# A nanobody against a putative pterin-4-alpha-carbinolamine dehydratase

A tryptophan in a loop marks the site considered here, which also includes a pair of strand histidines, several acidic residues and two consecutive prolines. The target is a putative bacterial pterin-4-alpha-carbinolamine dehydratase, and the binder is a 115-residue nanobody. Every structure and outcome below is computed, with no binding experiment behind it.

Target sequence: MDDLPSEGTPMDDLASKKCQPCQGGVPPLEGEALRRLHTQLGNGWRIVDGHHLEKEYVFPDFREALAFVNRVGELAEAEGHHPDVYLAWGRVRLQIWTHKIDGLTESDFILAAKADRCR

Starting nanobody: EVQLVESGGGLVQTGDSLRLSCAASGSISISYTTAWFRQAPGKQRELVARVYPTGYTDYADFAKVRFTISRDTAKQTVYLQMSSLRPEDTAVYYCAVRRGTPVYWGQGTQVTVSS

This is the structural model for those sequences.
């Protein structure tokens, strides 16, 4: 008989994946693939101009914001995939895209999901 | 600062060909994502053609057969070759370059296609 649908399984978790180096011969993600990854990522991330992911995090003070930035920085080095980071008192904004193709890839969504876990 | 200068527009007849040029200067390279957009009176600005840093090209449906985007890195110039022009192609054509998150626009060049 029919098994229950597998929703939210660990195998669909973006944060459990590894960022892969971008192969330069492919176009950026768009359309349904982009919408699917955006839905899977969730958690308040925006797609801007179909070009980059963006999210702002709020903290009690500068020290907590800086600590978050440092954790994201270590993550980015480990993954070989890096965000643009804006840091201000009590606020961090991350912008993530794949520079080589100037647009979005799955690795951008993976990094975004992992960054959320640095909170 | 980024400067983008379009040229090559003008008045032509239905069926004619025309080549637009966009010269980039300052701190930009045409190896960034570069695109042509157009805006007809009373219409929204729409993509015509785009070339990504990898060389991959993307065209609006109306442009796929009749228009070709290309680049000349030695001249820091991007081109739009337009053939079989129609009155509905009448618009201001804009060059655009994305460097990082911002997009830079040229001043535009008018293309008018008469019946």
């Amino acid at each position: 008989m029919d098994d229950l649908p597998s929703e939210g399984t660990p195998m669909d978790d973006l944060a459990s994946k590894k960022c892969q180096p971008c192969q330069g011969g492919v176009p950026p993600l768009e359309g349904e693939a982009l919408r699917r990854l955006h839905t899977q990522l969730g958690n308040g991330w925006r797609i801007v101009d179909g070009h980059h992911l963006e999210k702002e995090y709020v903290f009690p003070d500068f020290r907590e914001a800086l600590a978050f930035v440092n954790r994201v920085g270590e993550l980015a080095e480990a993954e070989g995939h890096h965000p643009d980071v804006y840091l201000a008192w009590g606020r961090v904004r991350l912008q993530i895209w794949t520079h080589k193709i100037d647009g979005l890839t799955e690795s951008d969504f993976i990094l975004a999901a992992k960054a959320d876990r640095c909170r | 600062e980024v400067q983008l200068v379009e040229s090559g527009g003008g008045l032509v007849q239905t069926g004619d060909s025309l080549r637009l040029s966009c010269a980039a200067s300052g701190s930009i390279s045409i190896s960034y994502t570069t695109a042509w957009f157009r805006q007809a009176p009373g219409k929204q600005r729409e993509l015509v053609a785009r070339v990504y840093p990898t060389g991959y090209t993307d065209y609006a449906d109306f442009a796929k057969v009749r228009f070709t985007i290309s680049r000349d890195t030695a001249k820091q110039t991007v081109y739009l070759q337009m053939s079989s022009l129609r009155p509905e192609d009448t618009a201001v054509y804009y060059c655009a370059v994305r460097r990082g998150t911002p997009v830079y626009w040229g001043q535009g060049t008018q293309v008018t296609v008469s019946s």

Numbering runs sequentially along each chain, not by an antibody scheme. In the starting model, the binder's CDR1 hydrogen-bonds to target Asp102 through Thr33. Its CDR2 lies against target Pro27, Pro28, Ile101 and Asp102, with binder Asp58 near target Glu30. In CDR3, Arg98 forms a salt bridge with target Asp49, and Thr101 rests on target His52, Gln95 and Trp97. All substitutions are in the binder, and each mutant is made from, and compared with, the best design so far.

1. Does T33R+T57I+T101I reduce the binder's predicted hold on the target? No, the modelled hold becomes firmer. In CDR1, Thr33 bonds only to target Asp102, whereas the longer Arg33 hydrogen-bonds to the backbone of Asp49 and Asp102 and lies against His51. In CDR3, Ile101 keeps threonine's target neighbours, His52, Gln95 and Trp97, but offers them a nonpolar surface. Neither residue at CDR2 position 57 makes lasting contact. Binder Gly100 also gains backbone hydrogen bonds to target His51 and Asp102, and binder Tyr56 reaches target Pro28. The credit cannot be divided here, and all three substitutions are carried forward.

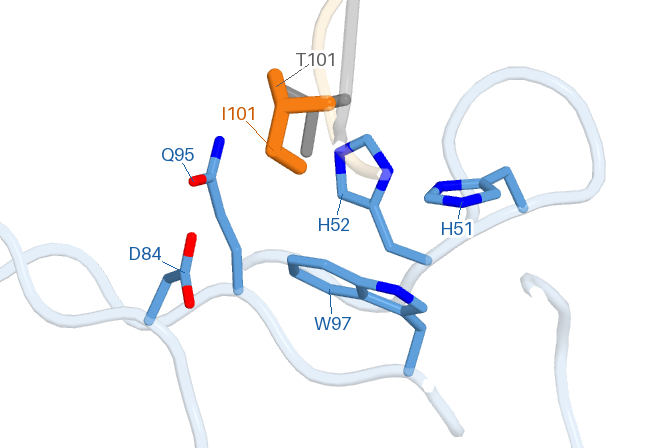
T101I is shown with the old side chain in gray, the new one in orange, and target His51, His52, Asp84, Gln95 and Trp97 in blue. The close-ups each come from a single predicted structure, whose polar contacts are dashed; the text counts only contacts that most of the models share.

2. Weaker or stronger: the binder with I101M? Stronger, by prediction. Methionine touches the same target residues as isoleucine, His52, Gln95 and Trp97, so the contacts alone do not explain the gain. Its flexible, unbranched chain may fit their surfaces better. In CDR2, binder Arg50 also acquires a salt bridge with target Asp49. Met101 is kept.

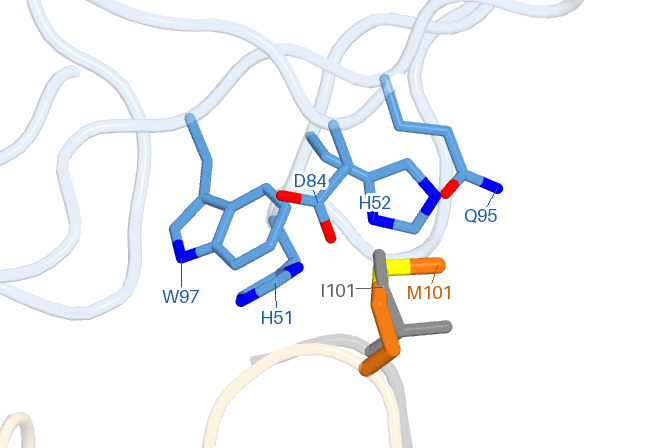
I101M is shown among target His51, His52, Asp84, Gln95 and Trp97.

3. Suppose G100A were introduced. What would happen to binding? It would probably weaken greatly. The backbone of Gly100, in CDR3, hydrogen-bonds to target His51 and Asp102, and with alanine there the model cannot place the binder reliably. That leaves no trustworthy new contacts to explain why one methyl group costs so much. Glycine stays.

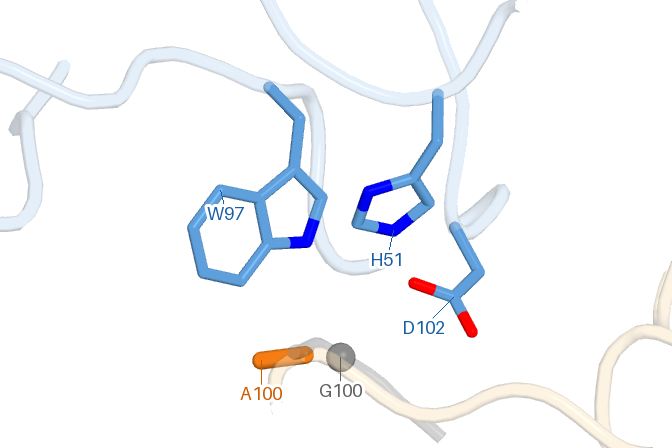
G100A is laid onto the earlier design's pose beside target His51, Trp97 and Asp102.

4. Does D58Y loosen the predicted hold? No, it becomes much firmer in the model. Asp58, in CDR2, puts a negative charge next to target Glu30. Tyrosine removes that charge and lays its ring against target Glu30 and Gly31, while binder Arg50 gains a salt bridge with Glu30. Relief of repulsion and added packing probably both help, outweighing the contact lost between binder Pro53 and target Ile101. This mutant becomes the best design so far.

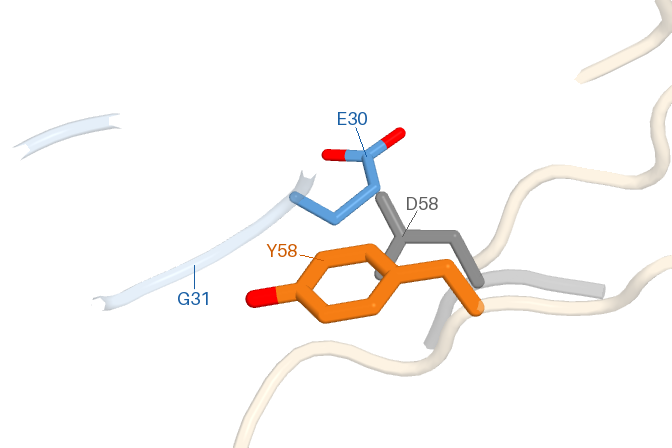
D58Y is shown next to target Glu30 and Gly31.

5. Is the binder with R33N+T54W+G100N weaker or stronger? It is predicted to be weaker. Arg33 now bonds to the backbone of target Asp49, Gly50 and Asp102, and the shorter asparagine keeps only the Asp102 link. Trp54, in CDR2, adds target Pro28 to threonine's contact with Ile101. Asn100 bonds to target Trp97 but gives up the backbone bond to His51, and binder Arg50 loses its salt bridge with target Asp49. The new contacts apparently fail to repay these losses, and the mutant is set aside.

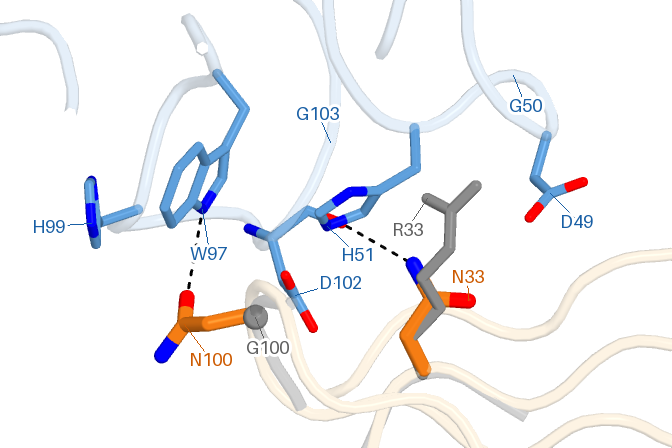
R33N+G100N is shown with target Asp49, Gly50, His51, Trp97, His99, Asp102 and Gly103.

6. What would R33T+Y58N+M101V do to binding? It would be expected to weaken sharply. Thr33 bonds only to target Asp102, leaving Asp49, Gly50 and His51 behind. Asn58 hydrogen-bonds to target Glu30 but lacks the ring that covered Glu30 and Gly31, while Val101 retains methionine's neighbours. Binder Arg50, though unchanged, loses its salt bridges with target Glu30 and Asp49, which suggests that it depends on the residues around it. None of these substitutions is kept.

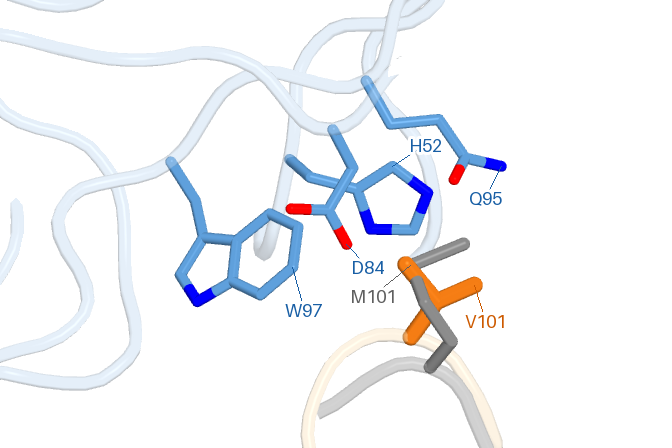
M101V is shown with target His52, Asp84, Gln95 and Trp97.

7. Does Y56R+R98Y+G100T reduce the predicted hold? Yes, severely, and no dependable bound arrangement emerges. The substitutions remove the CDR2 ring lying on target Pro27 and Pro28, remove the CDR3 charge paired with target Asp49, and put a branched residue where glycine bonds to target His51 and Asp102. Any of these could matter, and the best design so far is unchanged.

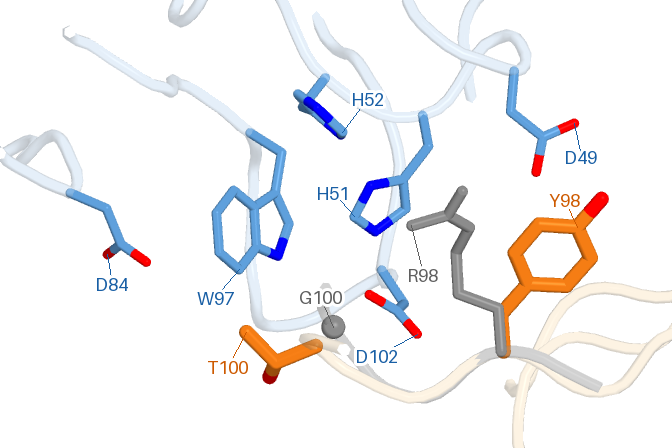
R98Y+G100T is laid onto the earlier design's pose with target Asp49, His51, His52, Asp84, Trp97 and Asp102.

8. Weaker or stronger: the binder with R98E? Much weaker, according to the model. Arg98 pairs with target Asp49 and rests against His51, whereas glutamate only grazes Asp49 and Asp102. A negative charge near these aspartates probably replaces attraction with repulsion. The loss spreads: binder Arg50 lets go of target Asp49, and binder Arg33 loses its bond to the backbone of target Asp102. Arg98 is retained.

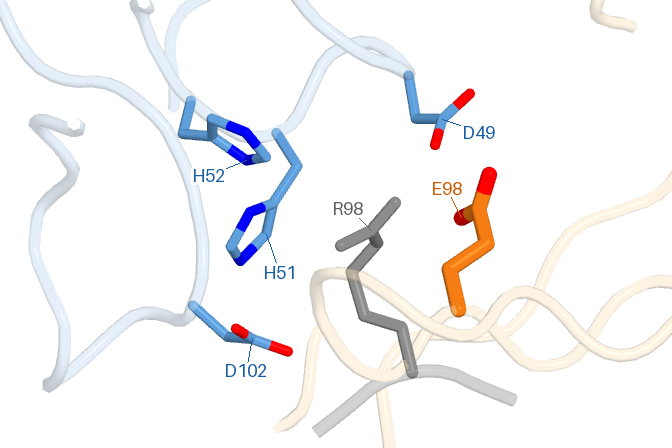
R98E is shown with target Asp49, His51, His52 and Asp102.

9. Suppose the binder carried G100S. How would binding respond? Probably with little change at all. Serine preserves glycine's backbone hydrogen bonds to target His51 and Asp102 and adds no new contact. Since serine is larger than alanine, simple crowding cannot account for the alanine result, and the difference between them remains unexplained. With no clear gain, Gly100 stays.

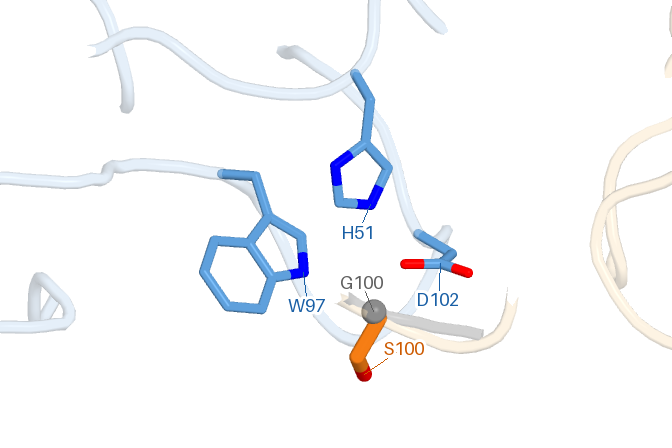
G100S is shown beside target His51, Trp97 and Asp102.

10. Does R50Q+R98S+G100H loosen the modelled hold? Yes, the predicted loss is large. Gln50 hydrogen-bonds to target Glu30 but cannot form arginine's salt bridges with Glu30 and Asp49. Ser98 gives up the Asp49 pairing too, merely brushing target His51 and Asp102. His100 keeps the backbone bonds and adds contacts with target Trp97, His99 and Asp102, but binder Arg33 loses its bonds to target Gly50 and Asp102. Removing positive charge from this acidic surface is the likeliest cause, although no substitution is isolated. The mutant is dropped.

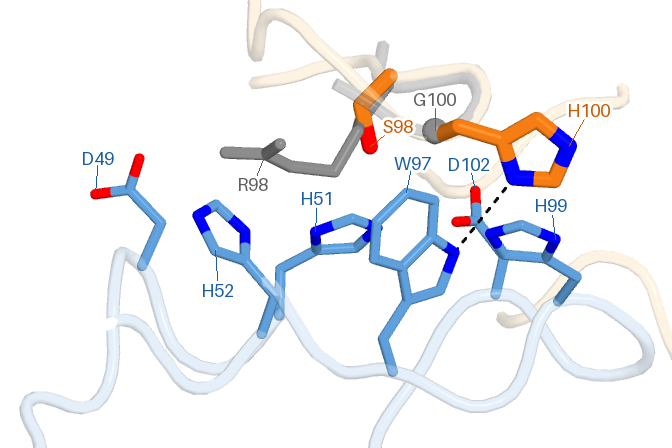
R98S+G100H is shown with target Asp49, His51, His52, Trp97, His99 and Asp102.

11. With Y52N, is the binder weaker or stronger? It is predicted to be far weaker. Tyr52, in CDR2, lies against target Pro28 and Glu30 and hydrogen-bonds to Glu30. With asparagine, the model finds no convincing way to seat the binder. Aromatic rings stack well against proline, and a short amide probably supplies neither the surface nor the reach. Tyr52 remains.

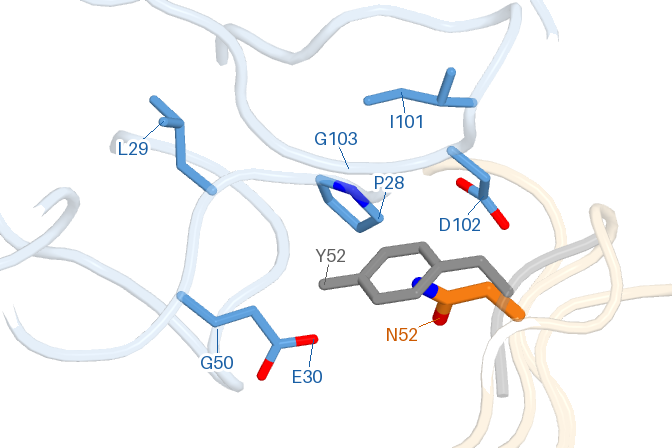
Y52N is shown with target Pro28, Leu29, Glu30, Gly50, Ile101, Asp102 and Gly103.

12. Suppose CDR2 received R50Y+Y56H+Y58F. What would become of binding? It would likely weaken a great deal. Tyr50 keeps the hydrogen bond to the backbone of target Asp49, but the salt bridges with Glu30 and Asp49 disappear. His56 still meets target Pro27 and Pro28, and Phe58 touches target Glu30 but no longer Gly31. The lost charge at position 50 is a plausible cause, though the other two substitutions may contribute. All three are discarded.

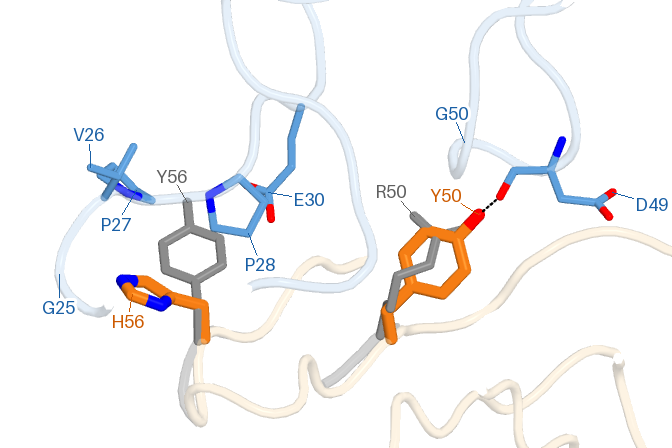
R50Y+Y56H is shown with target Gly25, Val26, Pro27, Pro28, Glu30, Asp49 and Gly50.

13. Does V103L reduce the predicted hold? No, the computed hold is essentially unaffected. Val103, in CDR3, has no sustained contact with the target, and leucine only just reaches target Asp49. The position seems too peripheral for this modest change to matter, so valine stays.

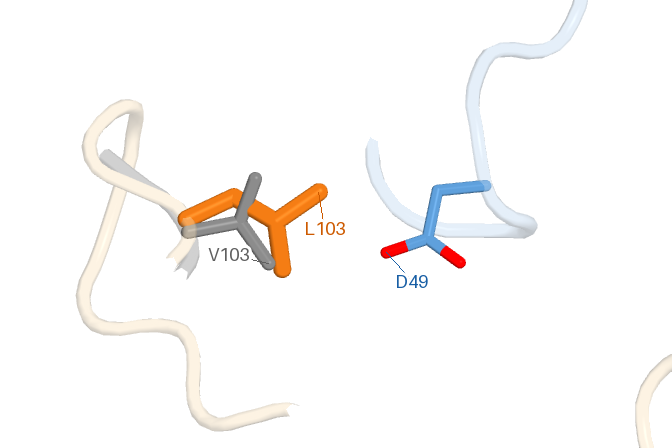
V103L is shown near target Asp49.

14. Weaker or stronger: the binder with S31T+R33T+M101V? Far weaker, by prediction. CDR1 position 31 makes no lasting contact as serine or threonine. Thr33 again reduces arginine's network to a bond with target Asp102. Val101 this time touches only target Trp97, losing His52 and Gln95, and binder Arg50 loses its salt bridge with target Asp49. Shorter side chains at 33 and 101 are the probable problem, but their shares cannot be separated. The mutant is not kept.

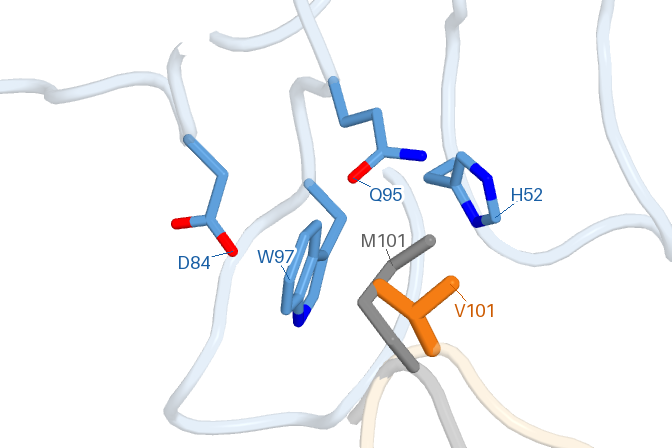
M101V is shown against target His52, Asp84, Gln95 and Trp97.

15. What would happen to binding if R33S were introduced? It would probably weaken markedly. Arginine bonds to the backbone of target Asp49, Gly50 and Asp102 and lies on His51, whereas serine makes only faint contact with Asp102. Binder Arg50 and Arg98 also lose some of their contact with target Asp49. This single substitution isolates position 33, suggesting that arginine's reach and hydrogen-bond donors help organize the surrounding interface. Arg33 stays.

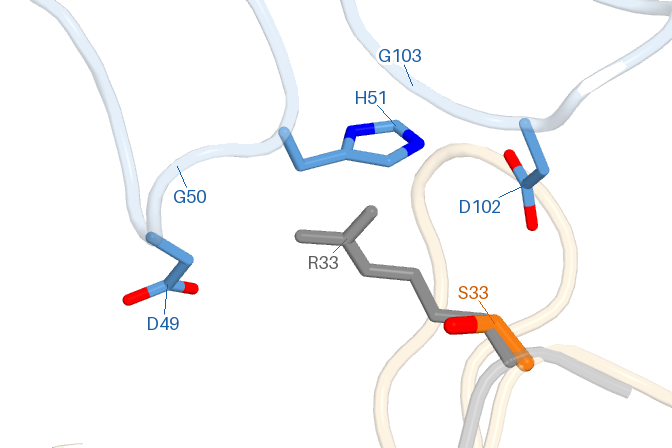
R33S is shown with target Asp49, Gly50, His51, Asp102 and Gly103.

16. Does R33P+T54A+R98N reduce the predicted hold? Yes, greatly, and the binder's position becomes uncertain in the model. Proline cannot donate Arg33's hydrogen bonds, alanine shortens the side chain touching target Ile101, and asparagine lacks Arg98's charge for target Asp49. The result agrees with the single substitutions at 33 and 98 but says little about position 54. The mutant is set aside.

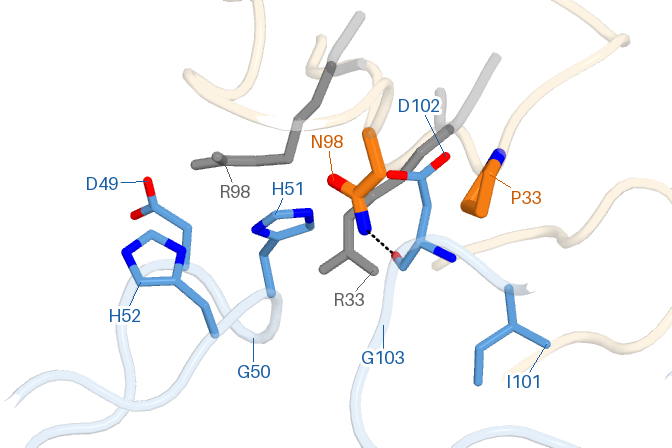
R33P+R98N is shown with target Asp49, Gly50, His51, His52, Ile101, Asp102 and Gly103.

The best design overall is mutant 4, which differs from the start by T33R+T57I+D58Y+T101M. It is predicted to bind far better than the starting nanobody, and its interface is modelled with confidence.

Final nanobody: EVQLVESGGGLVQTGDSLRLSCAASGSISISYRTAWFRQAPGKQRELVARVYPTGYIYYADFAKVRFTISRDTAKQTVYLQMSSLRPEDTAVYYCAVRRGMPVYWGQGTQVTVSS

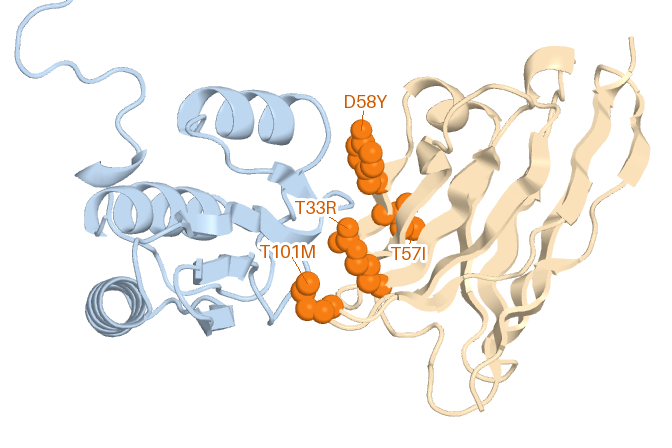
The whole final complex is shown with the target in pale blue, the binder in pale orange, and the side chains that differ from the start as orange spheres.

The predictions favor a binder that brings long, positively charged side chains to the target's acidic loops. Binder Arg33 bonds to the backbone of target Asp49, Gly50 and Asp102, Arg98 pairs with Asp49, and Arg50 bridges Glu30 and Asp49. Single substitutions support the arginines at 33 and 98, while the case for Arg50 rests on its contacts and on combined mutants.

They also favor aromatic rings along the target's Pro27 to Gly31 stretch, most clearly binder Tyr52 and Tyr58, with Tyr56 covering the prolines but never changed alone. At binder position 101, methionine does better than isoleucine against target His52, Gln95 and Trp97. Position 100 contributes backbone bonds to target His51 and Asp102, and either glycine or serine serves. The choices to avoid are acidic residues at binder positions 58 and 98, short replacements for Arg33 or Tyr52, alanine at 100, and new contacts that come at the expense of the arginine network.